Nanobody variants against a colicin D immunity protein domain

The binder covered a largely helical, acid-rich surface of a colicin D immunity protein domain-containing protein from Actinomycetota. The site included two small hydrophobic patches and a polar loop. Every structure and binding outcome here came from prediction, and none was measured.

Target sequence: MGKQWWSSWVLAVTPYGVLLRLLIDGRISGEEFEVVFLPLYKKDSTQWSPEIFDVLDGLFADVDDFCSDPDLLIKVGGIDELELRRRATLAFERLSALAG

Starting nanobody: EVQLVESGGGLVQAGESLRLSCAASGSVTDIYEAGWYRQPPGKQREGVAAITFSGTAKYAESVKGRFAISKANAKNTVYLQMNSLRPEDTAVYYCKVRDGRDWYWGQGTQVTVSS

Predicted starting complex, target first:
Amino acid sequence: MGKQWWSSWVLAVTPYGVLLRLLIDGRISGEEFEVVFLPLYKKDSTQWSPEIFDVLDGLFADVDDFCSDPDLLIKVGGIDELELRRRATLAFERLSALAG
Amino acid sequence: EVQLVESGGGLVQAGESLRLSCAASGSVTDIYEAGWYRQPPGKQREGVAAITFSGTAKYAESVKGRFAISKANAKNTVYLQMNSLRPEDTAVYYCKVRDGRDWYWGQGTQVTVSS
Repeated sequence: MGKQWWSSWVLAVTPYGVLLRLLIDGRISGEEFEVVFLPLYKKDSTQWSPEIFDVLDGLFADVDDFCSDPDLLIKVGGIDELELRRRATLAFERLSALAG
Repeated sequence: EVQLVESGGGLVQAGESLRLSCAASGSVTDIYEAGWYRQPPGKQREGVAAITFSGTAKYAESVKGRFAISKANAKNTVYLQMNSLRPEDTAVYYCKVRDGRDWYWGQGTQVTVSS
């Protein structure tokens, strides 16, 4: 069965899907994403399937590894905003497939 | 307004230890990123250590194994334990903390390591 990528499906994990799309589309920065995502995930008591949990927990690790200061990033490591956006795209695609 | 105050610097001999503290005053609610930087005499400021929201520590290669960064979220304080100090660690040490989208710098604390 073919699904339209704009279908209501993404709505099954809606807070995360909306937030990821804003980041992917450049509507919010990595810092803005982090400030909303970390409390959202930390307070989420949903018992997700193992597959959805793995995506969300991996995204948490990526957001935690994000460093918005280039001078610190180059010395101590982490990921910059371009890499965070790339990982967010993969997470969004995986959540969309799983919610189907 | 958030202000960061570093403390714990001083003059020590090579091989000794110091513990730096960076206390945030004002309305800091969460530490999303924090780091320690140092500026040796006549050189550019450089990153030394970072700690993430979850408490994961990261280090510049030159200090790995000797320095340890930590934080106490309840006190809005970041620490740098500096062990096995060397003369080349001599610098003004600064903390920098992000609360949401805003970064704040400390005023700096001098660390001098004599041979």

Numbering is sequential along each chain, not by an antibody scheme. The binder's CDR1 met the target's Val35/Leu38 patch and the loop around Ser68, while CDR2 covered Asp64, Asp65 and the Leu72/Val76 patch. CDR3 faced Glu31, Glu32, Glu34 and Asp69, and framework residues reached Asp69, Leu72 and Lys75.

1. Against the target, the F53R variant was predicted to perform far worse than the starting design. In CDR2, Phe53 had rested on target Leu38, with its backbone hydrogen-bonded to Asp64. With arginine, the binder could not be placed reliably, leaving no new contacts to interpret.

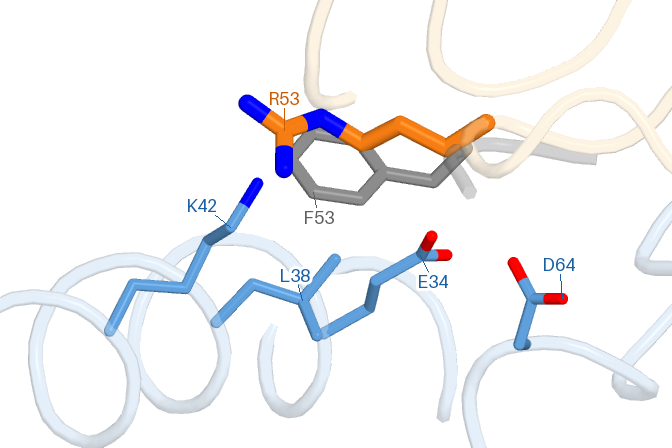
F53R near target Glu34, Leu38, Lys42 and Asp64, with the old side chain gray, the new one orange and target residues blue. Only one of the repeated predictions is pictured each time, with dashes for its possible hydrogen bonds; the discussion ignores those that don't recur across predictions.

2. F53Q vs. the running best: weaker in prediction. Glutamine still touched target Leu38 and added a hydrogen bond to Lys42, but the backbone bond to Asp64 disappeared and binder Ser54 left target Phe60. Both polar replacements had lost ground, suggesting that this site preferred a hydrophobic ring.

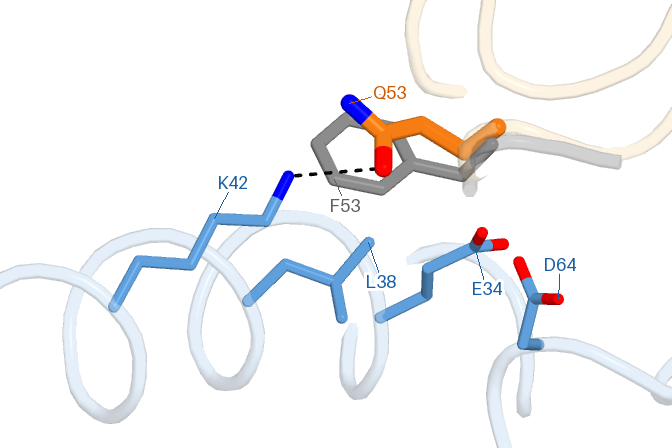
F53Q near target Leu38, Lys42 and Asp64.

3. In a word, the predicted effect of E33M was neutral. Glu33 in CDR1 had touched target Cys67 and hydrogen-bonded to the side chain and backbone of Ser68. Methionine kept Cys67 and traded those bonds for contact with Leu72, while binder Trp103 gained a hydrogen bond to target Glu31. The gains may have offset the losses, and Glu33 stayed.

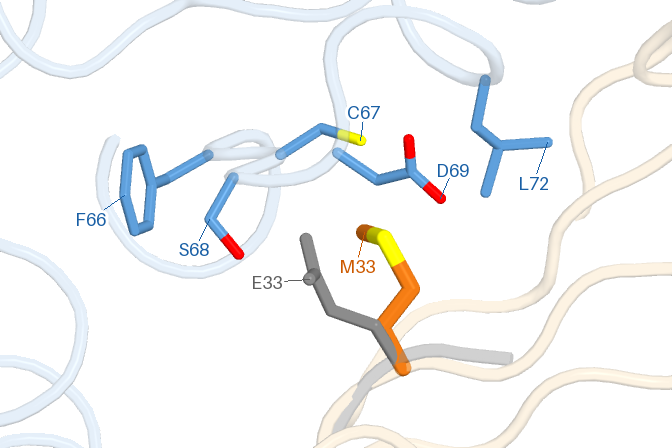
E33M beside target Cys67, Ser68 and Leu72.

4. The E33R variant was predicted to perform worse than the running best. Arginine gave up target Ser68 for a salt bridge with Glu34 and hydrogen bonds to the backbone of Val63, Asp64 and Phe66. Among other shifts, binder Trp103 also lost its bond to Ser68. The new polar contacts apparently did not repay the disturbance.

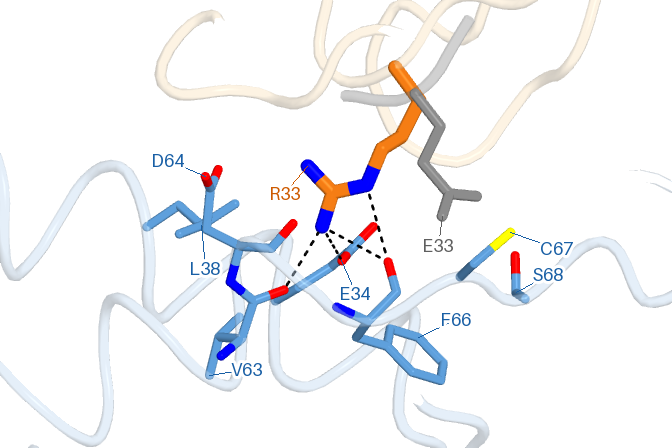
E33R among target Glu34, Val63, Asp64, Phe66 and Ser68.

5. G35K vs. the running best: far weaker, as computed. Gly35 in CDR1 had only grazed target Leu72, and the lysine variant gave no dependable model of the complex. There may have been no room for a long, charged side chain.

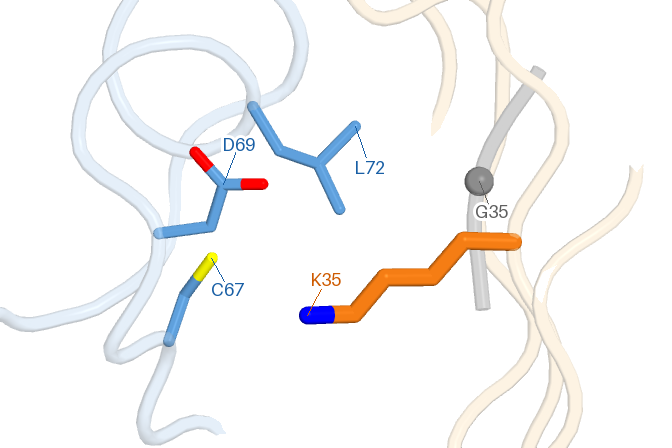
G35K near target Cys67, Asp69 and Leu72.

6. The one-word prediction for G100D was better. Gly100 in CDR3 had skimmed target Glu31 and Val35, whereas aspartate settled against Val35. Binder Arg101 lost its salt bridge to target Glu32, and binder Glu33 shifted its packing from target Cys67 to Glu34. The Val35 contact or a less flexible loop may have helped. Asp100 was carried forward.

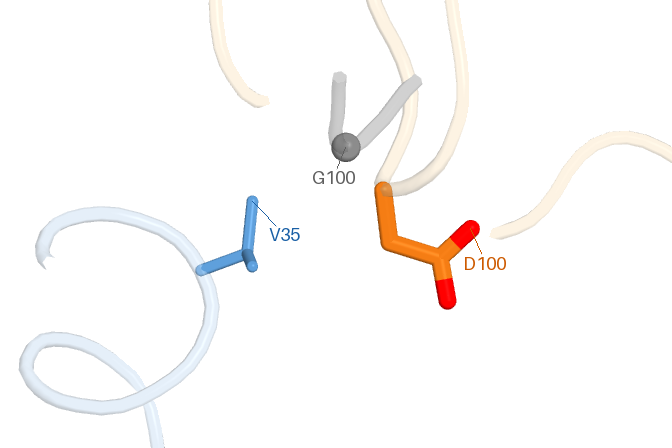
G100D beside target Val35.

7. Against the target, the K58A variant was expected to perform far worse than the running best. Lys58 in CDR2 had held target Asp65 through a salt bridge and a hydrogen bond to its backbone, while lying against Val76. Alanine kept only Val76, which pointed to the Asp65 pairing as the important loss.

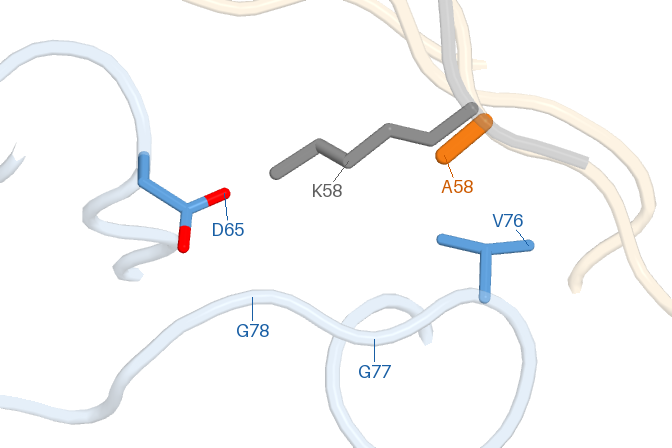
K58A near target Asp65 and Val76.

8. A50F vs. the running best: much weaker in the model. Ala50 in CDR2 had sat against target Leu72, and phenylalanine reached Cys67 and Val76 as well. However, binder Tyr32 lost target Leu38, and binder Lys58 lost its bond to the Asp65 backbone. The ring probably wedged apart surfaces that already fitted closely.

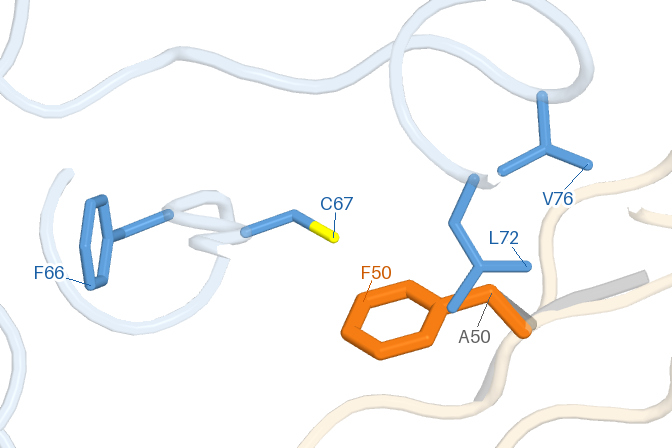
A50F among target Cys67, Leu72 and Val76.

9. In short, E33D was predicted to be far worse. Aspartate, one methylene shorter than glutamate, lost the hydrogen bonds to target Ser68 and the packing against Glu34, yet remained near that residue's negative charge. Binder Tyr32 also lost Glu34. The shorter acid seemed to retain the repulsion without the compensating contacts.

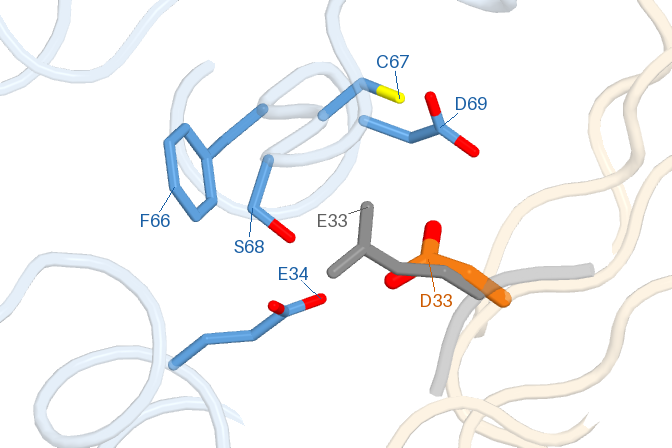
E33D near target Glu34, Cys67 and Ser68.

10. The Y32G variant performed far worse than the running best in prediction. Tyr32 in CDR1 had covered target Glu34, Val35 and Leu38, while glycine made no lasting contact. Neighbouring binder Glu33 also let go of target Ser68, and scattered gains elsewhere did not compensate. The ring likely both covered the patch and positioned CDR1.

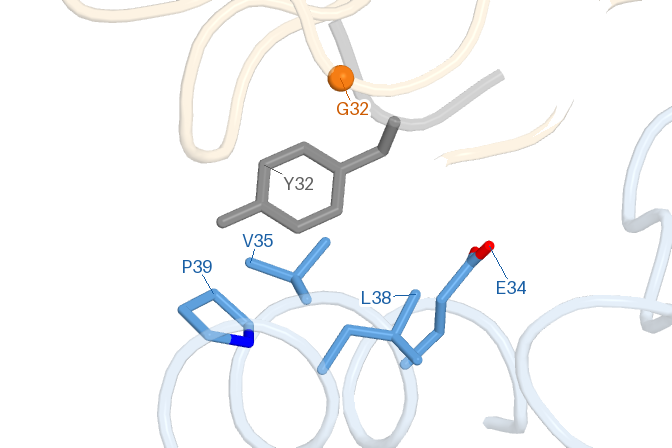
Y32G beside target Glu34, Val35, Leu38 and Pro39.

11. K58Y vs. the running best: far weaker by prediction. Tyrosine still touched target Val76 and hydrogen-bonded to Asp65, but the salt bridge and backbone bond were gone, and binder Tyr32 slipped off target Leu38. Taken with K58A, this suggested that a neutral side chain could not stand in for the positive charge.

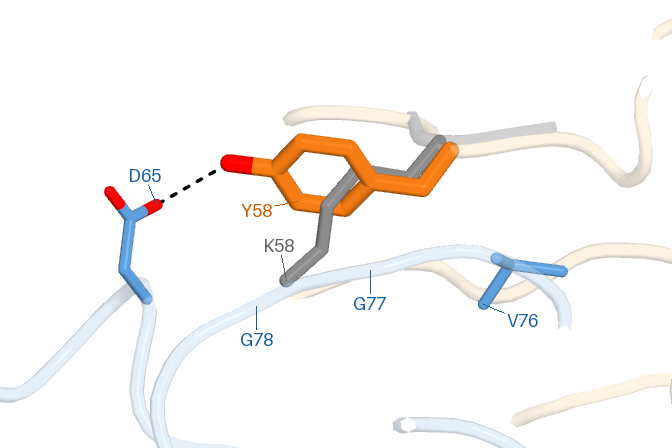
K58Y near target Asp65 and Val76.

12. Summed up, the computed outcome of T52Y was far worse. Thr52 in CDR2 had both touched and hydrogen-bonded to target Asp64. Tyrosine lay against Asp64 and Cys67 without that bond. Binder Thr56 picked up a bond to Asp64, but binder Lys58 lost its hold on the Asp65 backbone. The larger side chain probably carried its hydroxyl too far out.

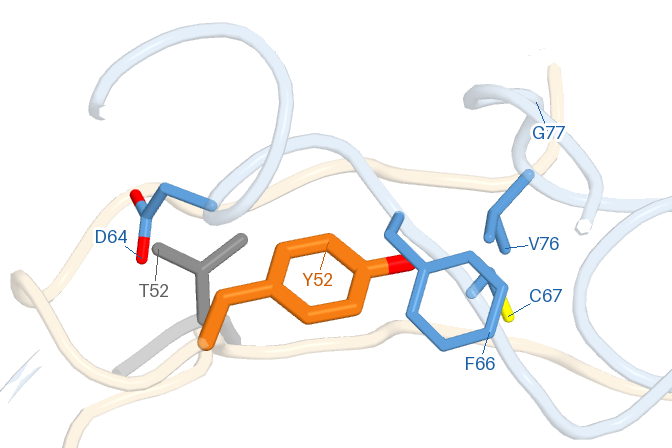
T52Y beside target Asp64 and Cys67.

13. Against the target, the A34R variant was predicted to perform on par with the running best. Alanine and arginine at this CDR1 position both made only marginal contact with target Leu72. Binder Glu33 gained packing against target Cys67 and Ser68 without evident benefit, and Ala34 was retained.

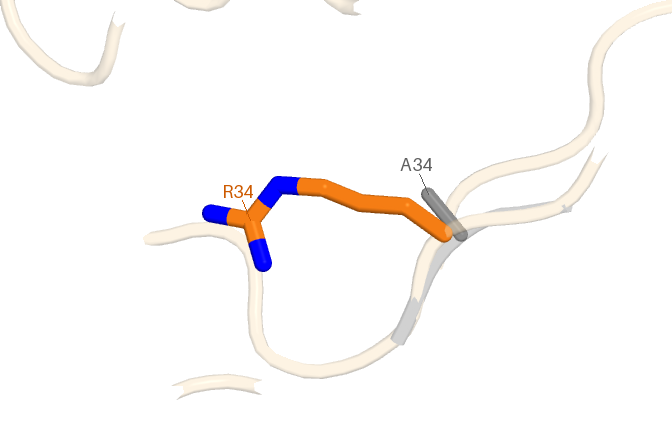
A34R, with no target residue close enough to be drawn.

14. G35L vs. the running best: far weaker, as modelled. Where the binder's glycine had just brushed target Leu72, leucine left the complex without a trustworthy arrangement. Since charged and hydrophobic replacements had fared alike, lack of space was the likelier cause, though no contacts could confirm it.

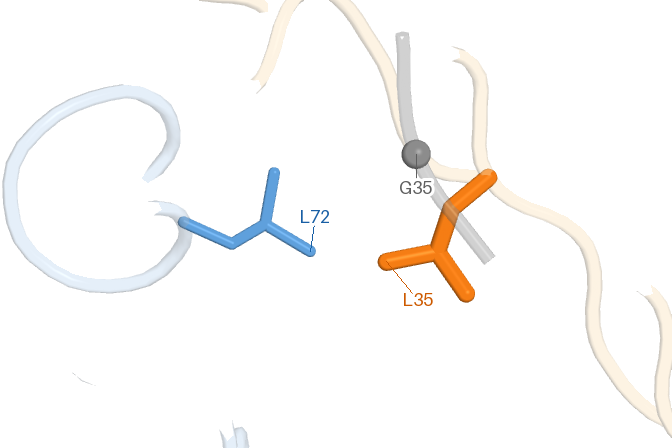
G35L near target Leu72.

15. In a word, Y32F was predicted to be better. Phenylalanine preserved the tyrosine's contacts with target Glu34, Val35 and Leu38 and added Pro39, while binder Phe53 gained target Phe60. Removing the hydroxyl may have let the ring sit more snugly on this mostly nonpolar patch. Phe32 joined Asp100 in the running best.

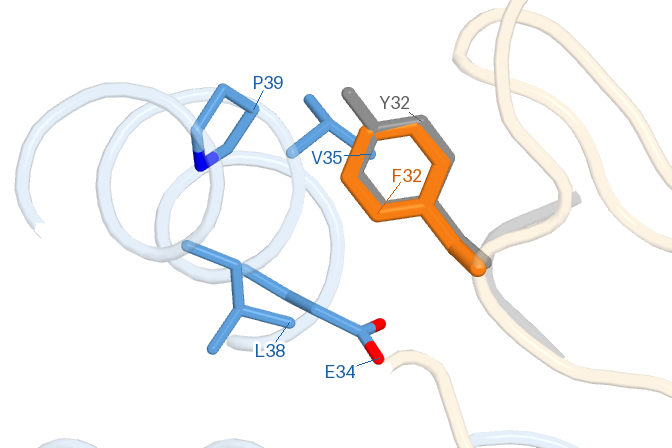
Y32F beside target Glu34, Val35, Leu38 and Pro39.

16. The Y59R variant was expected to perform on par with the running best. Both side chains at this CDR2 position only skirted target Lys75 and Val76. The added charge found no partner on the target, and Tyr59 stayed.

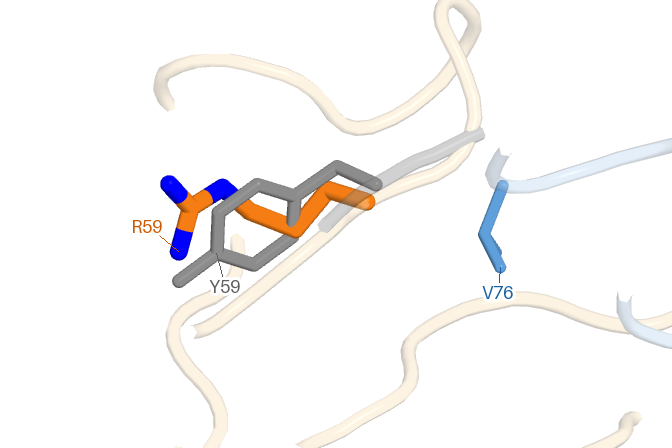
Y59R near target Val76.

17. D99I vs. the running best: equivalent in prediction. Asp99 in CDR3 had lightly touched target Val35, and isoleucine held no steady contact. Binder Arg101 regained target Glu32, while binder Phe32, Glu33 and Phe53 each shed some packing. The position appeared peripheral, and Asp99 was kept.

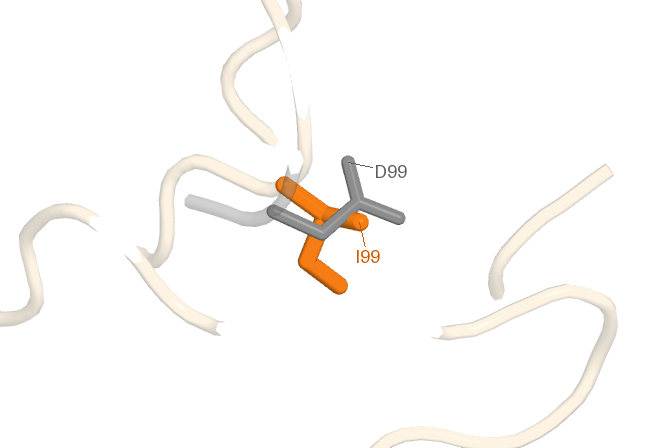
D99I, with no target residue near enough to be drawn.

18. The one-word prediction for E33H was worse. Histidine kept target Cys67 but exchanged the Ser68 hydrogen bonds for one to the Phe66 backbone. Binder Arg98 lost its salt bridge to target Glu34, and binder Lys58 its bond to the Asp65 backbone. These losses seemed to outweigh the removal of a like charge near Glu34, and Glu33 remained.

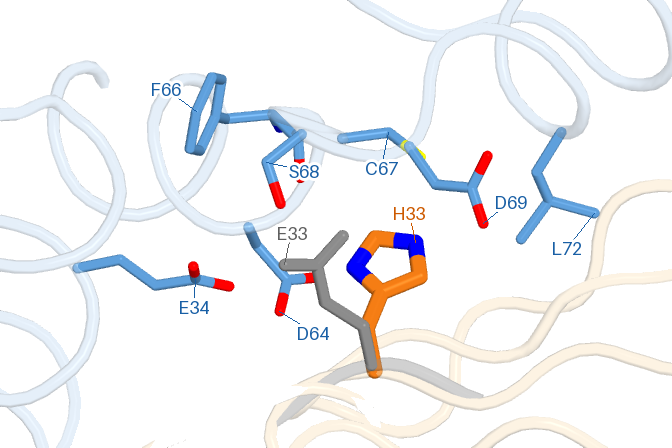
E33H among target Glu34, Phe66, Cys67 and Ser68.

The best design overall carried G100D and Y32F and was predicted to be far better than the start, with a confidently modelled interface.

Final nanobody: EVQLVESGGGLVQAGESLRLSCAASGSVTDIFEAGWYRQPPGKQREGVAAITFSGTAKYAESVKGRFAISKANAKNTVYLQMNSLRPEDTAVYYCKVRDDRDWYWGQGTQVTVSS

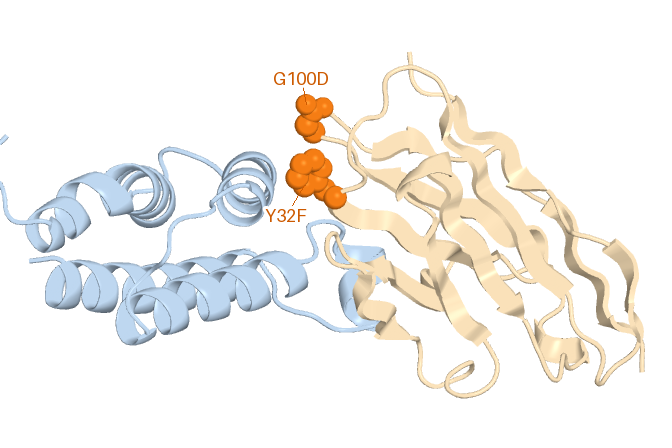
The final complex, with the target pale blue, the binder pale orange and the changed side chains, Phe32 and Asp100, as orange spheres.

The predictions favored hydrophobic rings at binder positions 32 and 53, with phenylalanine the best tried at each, covering target Val35, Leu38, Pro39 and Phe60. They favored a small hydrogen-bonding threonine at 52 against target Asp64, a positive lysine at 58 against Asp65, and aspartate over glycine at 100 beside Val35. At binder position 33, glutamate had the reach to bond with target Ser68, and only methionine matched it. Binder Tyr37, Glu46, Ser54, Lys96, Arg98 and Trp103 supplied further polar contacts but were never varied.

The predictions disfavored bulk at binder positions 35, 50 and 52, stripping the ring from 32 or 53, neutralizing 58, and aspartate, arginine or histidine at 33. The peripheral replacements at 34, 59 and 99 made little difference. Although the site was acidic, no added arginine improved the predicted binding, so new charges and extra contacts seemed to matter less than preserving the existing fit.